# Mutating a minibinder against a 2Fe-2S ferredoxin-type protein

The target was a 2Fe-2S ferredoxin-type domain-containing protein from Alphaproteobacteria.

Target sequence: MVWIEFVTPSGDVRRVEASEGESLMQAAVRHQVEGIEAACGGSMSCGTCHAWISEPWSAALPQPEEGERSILDFGVHIRPQSRLTCQIQVSAALDGARIEVPPSQS

Starting binder: PPSSDAEMAAMVAAASDEYIPALDAAERRGDPKGFAMARIEFMIQIYFLIKENGFDLDYVIDQLRRLFRGQSPAQQEFVDELRRKVARVFERHR

The two are predicted to dock like this:
């Protein structure tokens, strides 16, 4: 059982229960977190599951692969901690993680 | 590598046929968010189409300009934006 804290574009904090093995995007969509569009359903073709992963969790994650980095470069509000949440599997290492949703995906 | 120029042109046309209706619909209903999202999805699809098949960027853009000639000024300007952004991403990820 992993607890994830999403900070929405409006500034609301959504603390959700996530299951190990699902992606952060799947947890966000299942709990209807504002601002995670997931237009491609997590197939990594649209970049609309973009979020900022707070430290220290961002540094503990595997580095994004080249395909993810390329897709992020088409996006907006890109920061060093930007990730595609469809590419991040929920694990115990993410318990309590703070995930900030950018003001827009486009 | 691609098998022929005809196959390349067909792939570009297929991608355009997928996304032009979405761009048209967003413009007709006054949906700037939907228009922006369709543009991003299309740019990403074109980027990977070029990358995975080794297509020439300028040739693909020439095909897109032909396919978009009947479209709105906003969609025609988008093809120039697409060229700029796709070129920039290739530059960054050499």
């Amino acid at each position: 059982m992993v607890w994830i804290e999403f900070v929405t574009p409006s500034g609301d904090v959504r603390r959700v229960e996530a299951s190990e093995g699902e992606s952060l995007m799947q947890a966000a969509v299942r709990h209807q977190v504002e601002g995670i569009e997931a237009a491609c359903g997590g197939s990594m073709s649209c970049g609309t599951c973009h979020a900022w992963i707070s430290e220290p969790w961002s540094a503990a994650l595997p580095q994004p692969e080249e395909g993810e980095r390329s897709i992020l470069d088409f996006g907006v509000h890109i920061r060093p901690q930007s990730r595609l949440t469809c590419q991040i599997q929920v694990s115990a290492a993410l318990d309590g993680a703070r995930i900030e949703v950018p003001p827009s995906q486009s | 590598p691609p098998s022929s120029d005809a196959e390349m042109a067909a792939m570009v046309a297929a991608a355009s046929d997928e996304y032009i209706p979405a761009l048209d619909a967003a413009e007709r209903r006054g949906d700037p968010k939907g228009f922006a999202m369709a543009r991003i999805e299309f740019m990403i699809q074109i980027y990977f189409l070029i990358k995975e098949n080794g297509f020439d960027l300028d040739y693909v853009i020439d095909q897109l300009r032909r396919l978009f000639r009947g479209q709105s000024p906003a969609q025609q300007e988008f093809v120039d934006e697409l060229r700029r952004k796709v070129a920039r991403v290739f530059e960054r990820h050499r």

All structures and outcomes below were computed with a structural model, so they are plausible predictions that no experiment has checked.

## Trial 1: I40M, K85E and V89A

Together, I40M, K85E and V89A made predicted binding far weaker than for the starting design. Binder Ile40 had rested against target Ser106, Lys85 against target Phe74, and Val89 against target Ser70, Asp73 and Phe74. The variant could not be placed reliably. Alanine may have left a gap, while Glu85 may have been repelled by the target's Asp73.

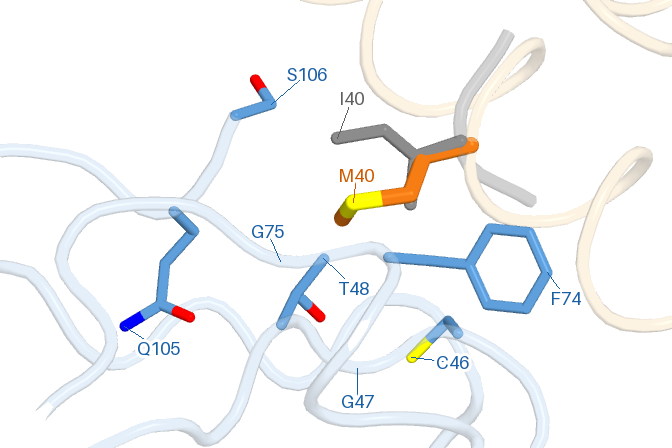
I40M, with the old side chain gray, the new one orange and target residues, including Gly47, Gln105 and Ser106, blue. Only one of the repeated predictions is pictured each time, with dashes for its possible hydrogen bonds; a bond that most other predictions lack is treated as absent in the text.

## Trial 2: P1G and I40K

P1G and I40K strengthened predicted binding, and this variant became the working design. Where Ile40 had leaned on target Ser106, Lys40 lay against target Gly47 and hydrogen-bonded to the backbones of Gly47 and Gln105. A flexible side chain ending in an amine suits exposed loop carbonyls. Binder position 1 made no lasting contact, so I40K was the likelier cause, though it was not tested alone.

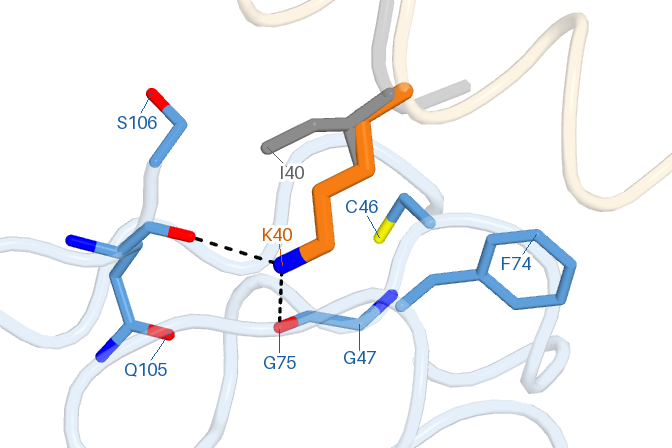
I40K beside target Cys46, Gly47, Gln105 and Ser106.

## Trial 3: E41W, I44V and Y47R

With E41W, I44V and Y47R, predicted binding fell far below that of the working design. All three sat on the binder's second helix. Glu41 had touched target Cys46, Ile44 had nestled among target Ser45, Cys46, Ile71 and Phe74, and Tyr47 had met target Phe74 and hydrogen-bonded to Ser70. No dependable complex emerged, perhaps because a shorter residue at 44 and a charge at 47 spoiled this largely nonpolar fit.

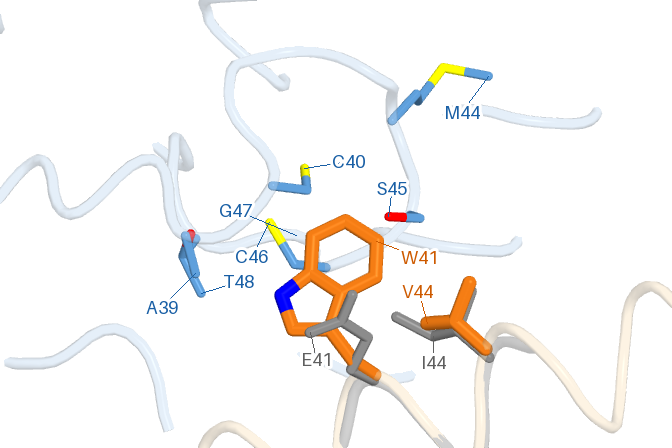
I44V and E41W, overlaid on the earlier design's pose, near target Ser45 and Cys46.

## Trial 4: I44M, F48Y and V86G

Predicted binding was much weaker after I44M, F48Y and V86G. Binder Phe48, one turn from Ile44, had covered target Gly67 and Ile71, and binder Val86 had met target Phe74. The new binding geometry was uncertain, but glycine removed a contacting side chain and could also have loosened the binder's fourth helix.

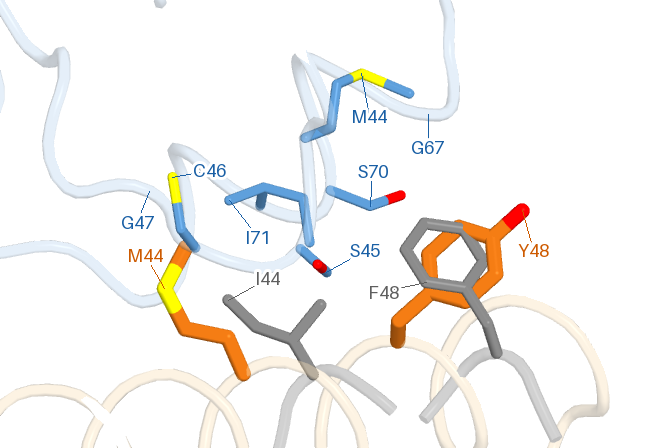
I44M and F48Y with target Cys46, Gly67 and Ile71.

## Trial 5: K40E, F48L and R92V

K40E, F48L and R92V weakened predicted binding sharply, leaving no trustworthy placement. Glutamate could not donate the hydrogen bonds that Lys40 had given the target backbone, and valine could not keep Arg92's salt bridge to target Asp73. Either loss might have mattered, as might the smaller side chain at binder position 48.

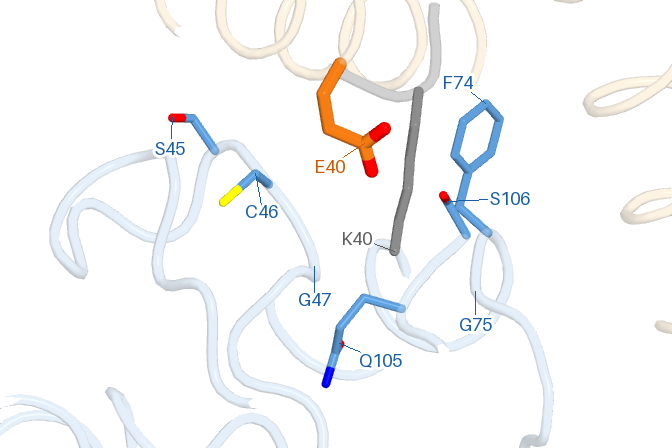
K40E near target Gly47 and Gln105.

## Trial 6: Y47E, V86L and R92L

The combination of Y47E, V86L and R92L gave far weaker predicted binding. The model did not settle on an interface. Glutamate probably made a poor substitute for the tyrosine ring beside target Phe74, and Leu92 had no charge to offer target Asp73.

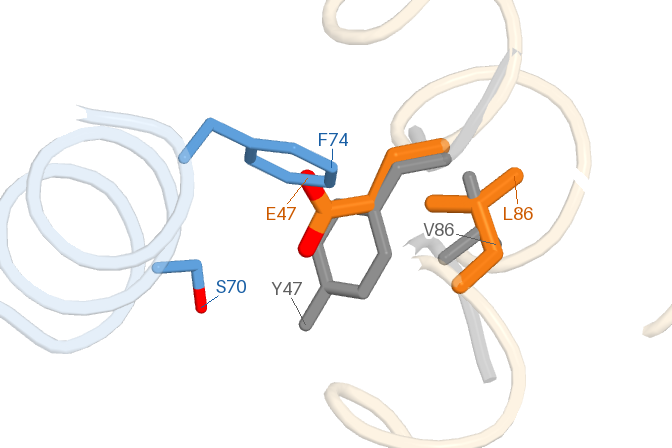
Y47E and V86L, superimposed on the earlier design's pose, with target Ser70 and Phe74.

## Trial 7: E41S and V89S

E41S and V89S left predicted binding weaker. Binder Ser41 only grazed target Ser45 and Cys46. Ser89 hydrogen-bonded to target Asp73 and still met Phe74, but lost valine's contact with target Ser70. Binder Ala36 also picked up target Ser106. The new contacts apparently did not repay the packing given up by the two smaller side chains.

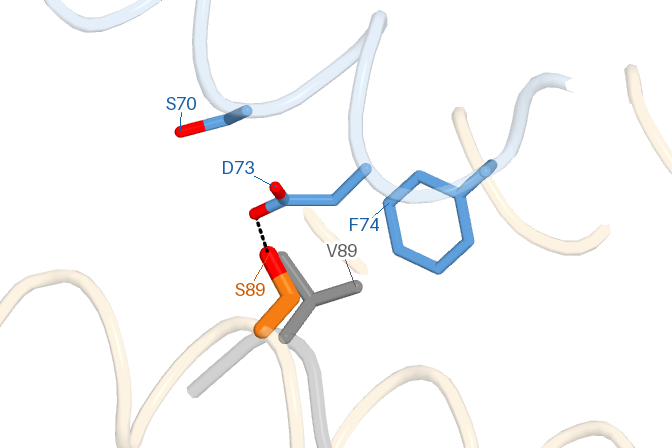
V89S facing target Ser70, Asp73 and Phe74.

## Trial 8: M37H, I44F and K85I

After M37H, I44F and K85I, predicted binding dropped steeply. In the working design, Met37 lay against target Thr48 and Ser106, while Lys85 only brushed target Phe74. The variant's contacts could not be trusted, but a rigid phenyl ring may have fitted badly into Ile44's place between the target's loop and helix.

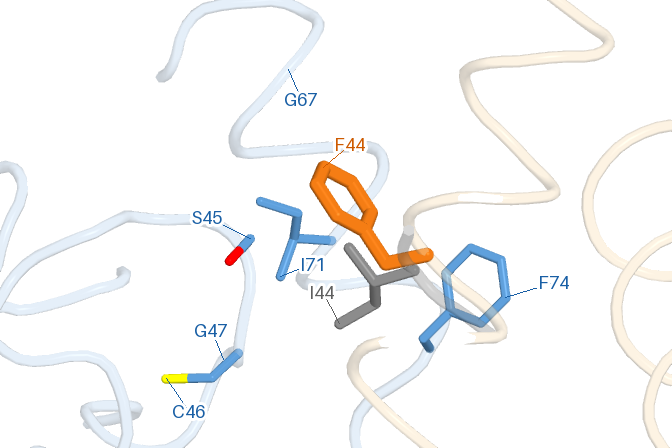
I44F among target Ser45, Cys46, Ile71 and Phe74.

## Trial 9: K85S and H93T

K85S with H93T made predicted binding far weaker. Near the end of the binder's fourth helix, His93 had contacted target Arg69 and Ser70 and hydrogen-bonded to Asp73. The shorter Thr93 kept no consistent contact, whereas binder Ser85 sat against target Phe74. That pointed to the loss of histidine as the main cost, without isolating it.

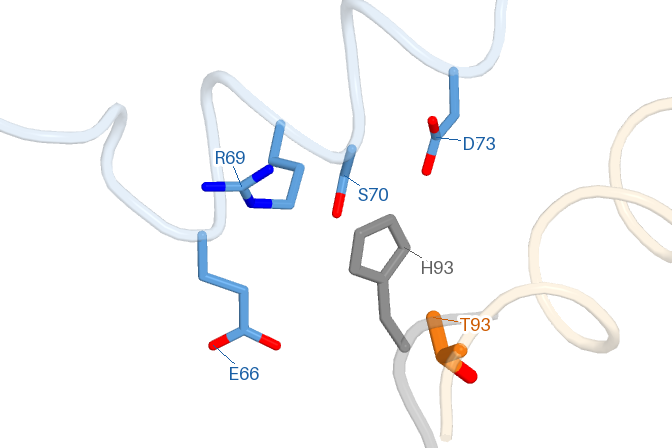
H93T with target Arg69, Ser70 and Asp73.

## Trial 10: I44M, K51R and V89I

Predicted binding was far weaker with I44M, K51R and V89I. Binder Lys51 had formed a salt bridge with target Glu66, and binder Ile44 and Val89 had both touched target Phe74. No reliable arrangement was found. Since each mutation preserved charge or nonpolar character, side-chain shape may have been the problem.

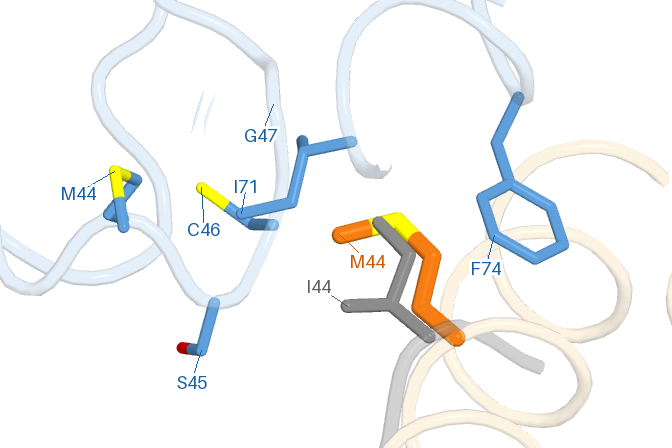
I44M beside target Cys46, Ile71 and Phe74.

## Trial 11: F35Y, M37R and R92K

F35Y, M37R and R92K produced stronger predicted binding, and all three joined the working design. Binder Arg37 kept methionine's contact with target Thr48, gave up Ser106 and formed a salt bridge with target Glu37. Binder Lys92 preserved the bridge to target Asp73, and position 35 stayed off the interface. The new charge pair was the most plausible explanation, although the mutations were not separated.

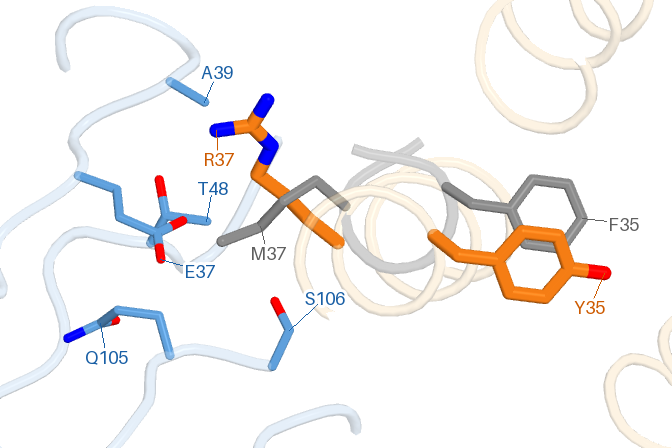
M37R and F35Y, with target Glu37, Thr48 and Ser106.

## Trial 12: I44M, K51R and K92I

Introducing I44M, K51R and K92I greatly weakened predicted binding. Binder Met44 retained target Cys46, Ile71 and Phe74 but lost Ser45, and Arg51 only skimmed the target helix. Ile92 gave up the salt bridge and hardly reached target Asp73. A new hydrogen bond from binder Lys85 to that aspartate's backbone seemingly could not compensate.

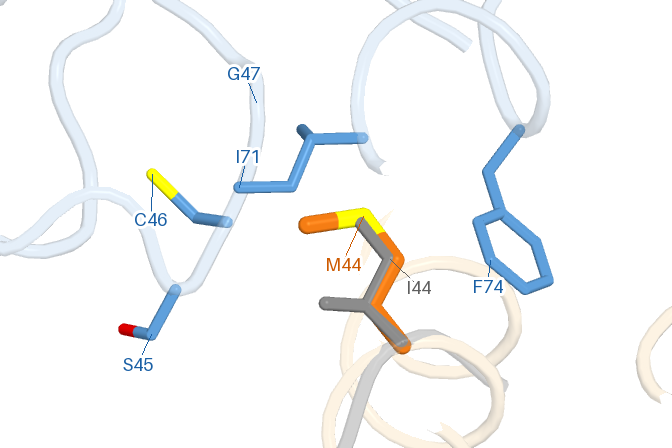
I44M with target Ser45, Cys46, Ile71 and Phe74.

## Trial 13: M43Q, Q45N and R84E

M43Q, Q45N and R84E left predicted binding essentially unchanged and were not kept. Binder Gln43 contacted target Phe74 as methionine had, suggesting some tolerance there. Binder positions 45 and 84 did not engage the target, and a hydrogen bond gained between binder Lys85 and the backbone of target Asp73 brought no evident net benefit.

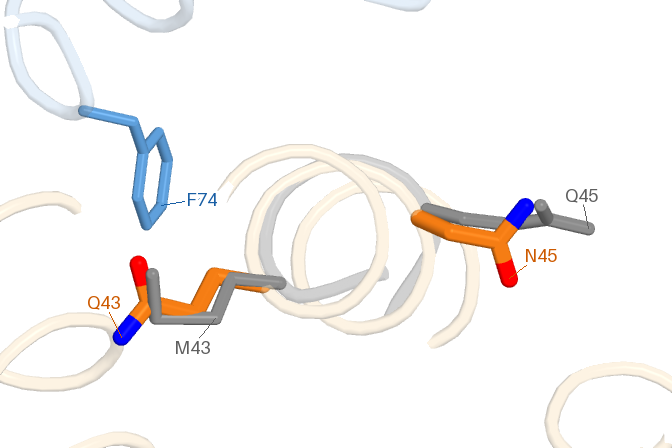
M43Q and Q45N, shown with target Phe74.

## Trial 14: R29A, Q45N and L67H

Predicted binding became stronger with R29A, Q45N and L67H, which were carried forward. These positions, on the binder's first, second and third helices respectively, had no persistent target contact before or after. The contacts therefore did not explain the gain.

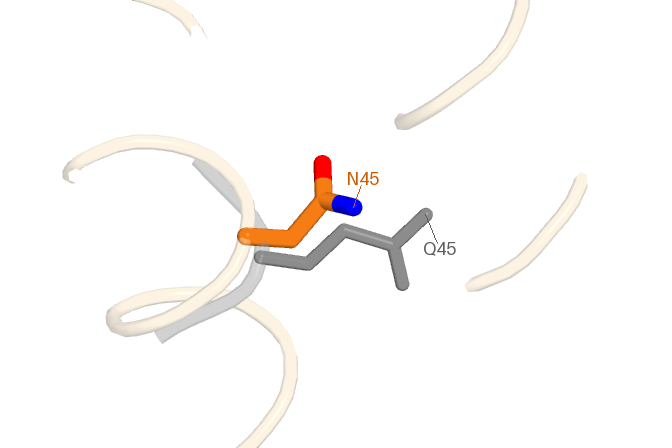
Q45N, with no target residue close enough to draw.

## Trial 15: A10R and F68M

A10R and F68M made no appreciable difference to predicted binding, so the working design stood. Both sites, on the binder's first and third helices, remained outside the interface.

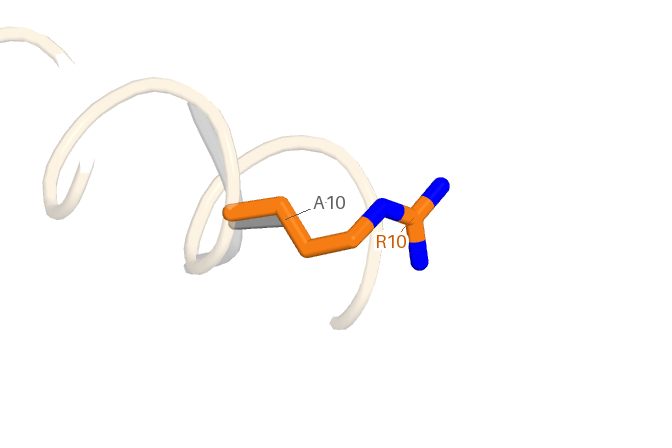
A10R, with no target residue within drawing range.

## Trial 16: R37Y, E41K and I44F

R37Y, E41K and I44F resulted in much weaker predicted binding, with no credible docking geometry. Tyrosine could not maintain the salt bridge to target Glu37, lysine reversed the charge beside target Cys46, and phenylalanine may again have crowded binder position 44. Their shares of the loss were unclear.

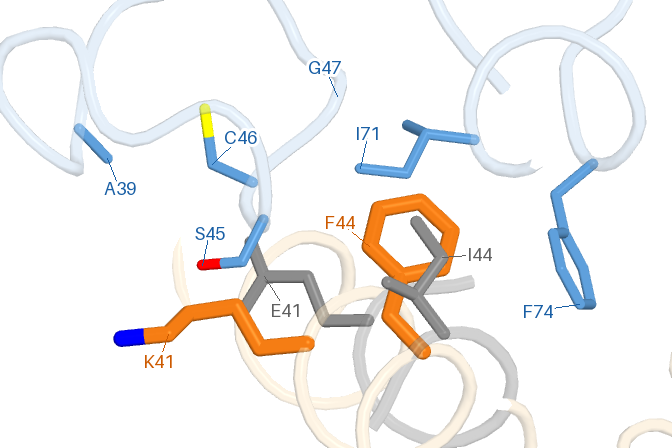
I44F and E41K near target Ser45, Cys46 and Ile71.

## Trial 17: M43A, V60T and A74R

Predicted binding held about level with M43A, V60T and A74R, and none was adopted. Even alanine at binder position 43 still touched target Phe74, so methionine's length appeared dispensable. Binder positions 60 and 74 made no regular contact with the target.

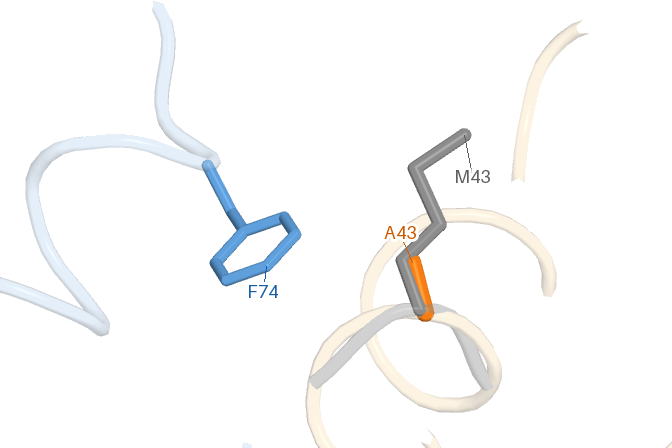
M43A next to target Phe74.

## Trial 18: A74R, E77A and R84A

A74R, E77A and R84A gave much the same predicted binding, and the working design was retained. They altered charges along the binder's fourth helix at sites that did not engage the target, which probably explained the lack of effect.

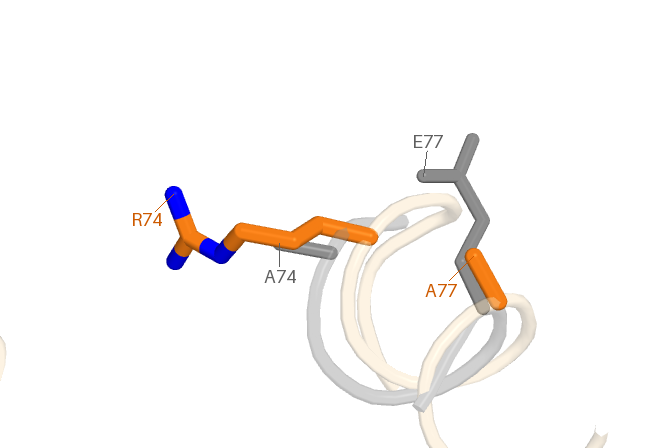
A74R and E77A, with no target residue near enough to show.

## Trial 19: I44A, Y47F and V89H

With I44A, Y47F and V89H, predicted binding was far weaker, and the binder's position became uncertain. Alanine removed most of Ile44's packing surface, and phenylalanine lacked the hydroxyl for hydrogen bonding to target Ser70. Histidine may also have been too bulky and polar for Val89's spot against the target helix.

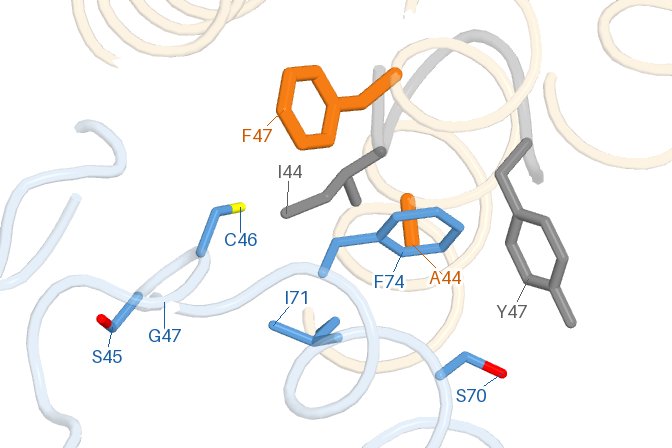
I44A and Y47F with target Cys46, Ser70, Ile71 and Phe74.

## The final design

The best design came from trial 14 and carried P1G, R29A, F35Y, M37R, I40K, Q45N, L67H and R92K. Its predicted binding was far stronger than the starting design's, and its interface was modelled with confidence.

Final binder: GPSSDAEMAAMVAAASDEYIPALDAAERAGDPKGYARARKEFMINIYFLIKENGFDLDYVIDQLRRHFRGQSPAQQEFVDELRRKVARVFEKHR

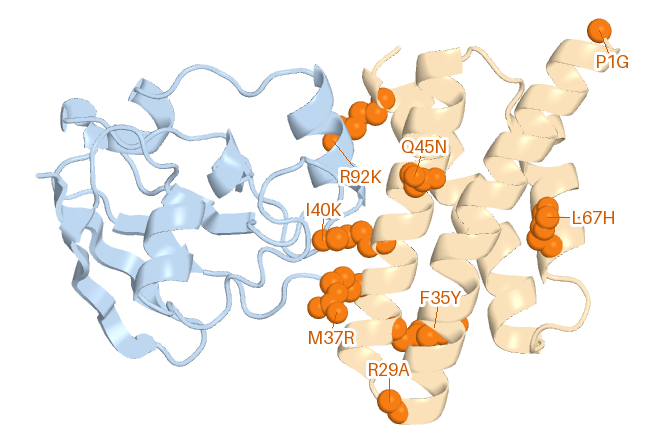
The final complex, with the target pale blue, the binder pale orange and side chains that differ from the start as orange spheres.

## What this target wants from a binder

The predictions favored a nonpolar core around target Ile71 and Phe74, supplied by binder Ile44, Tyr47, Phe48, Val86 and Val89. That meant branched aliphatic side chains at 44, 86 and 89 and aromatic rings at 47 and 48, with Tyr47 also hydrogen-bonding to target Ser70. Every variant that altered this group, or binder Glu41 beside target Cys46, had weaker predicted binding, though each carried several mutations.

Around that core, the predictions favored hydrogen-bond donors and positive charges with specific partners. In the final model, binder Lys40 reached the backbone of target Cys46, Gly47 and Gln105, and binder Arg37 paired with target Glu37. Target Asp73 took a hydrogen bond from binder His93 and a salt bridge from position 92, where either lysine or arginine served.

Binder position 43 and several sites away from the interface tolerated change. The changes to avoid, as far as these combined mutations showed, were reshaping Ile44 or Val89, putting a charge at 47 or an acid at 40, making 92 nonpolar, and shortening His93.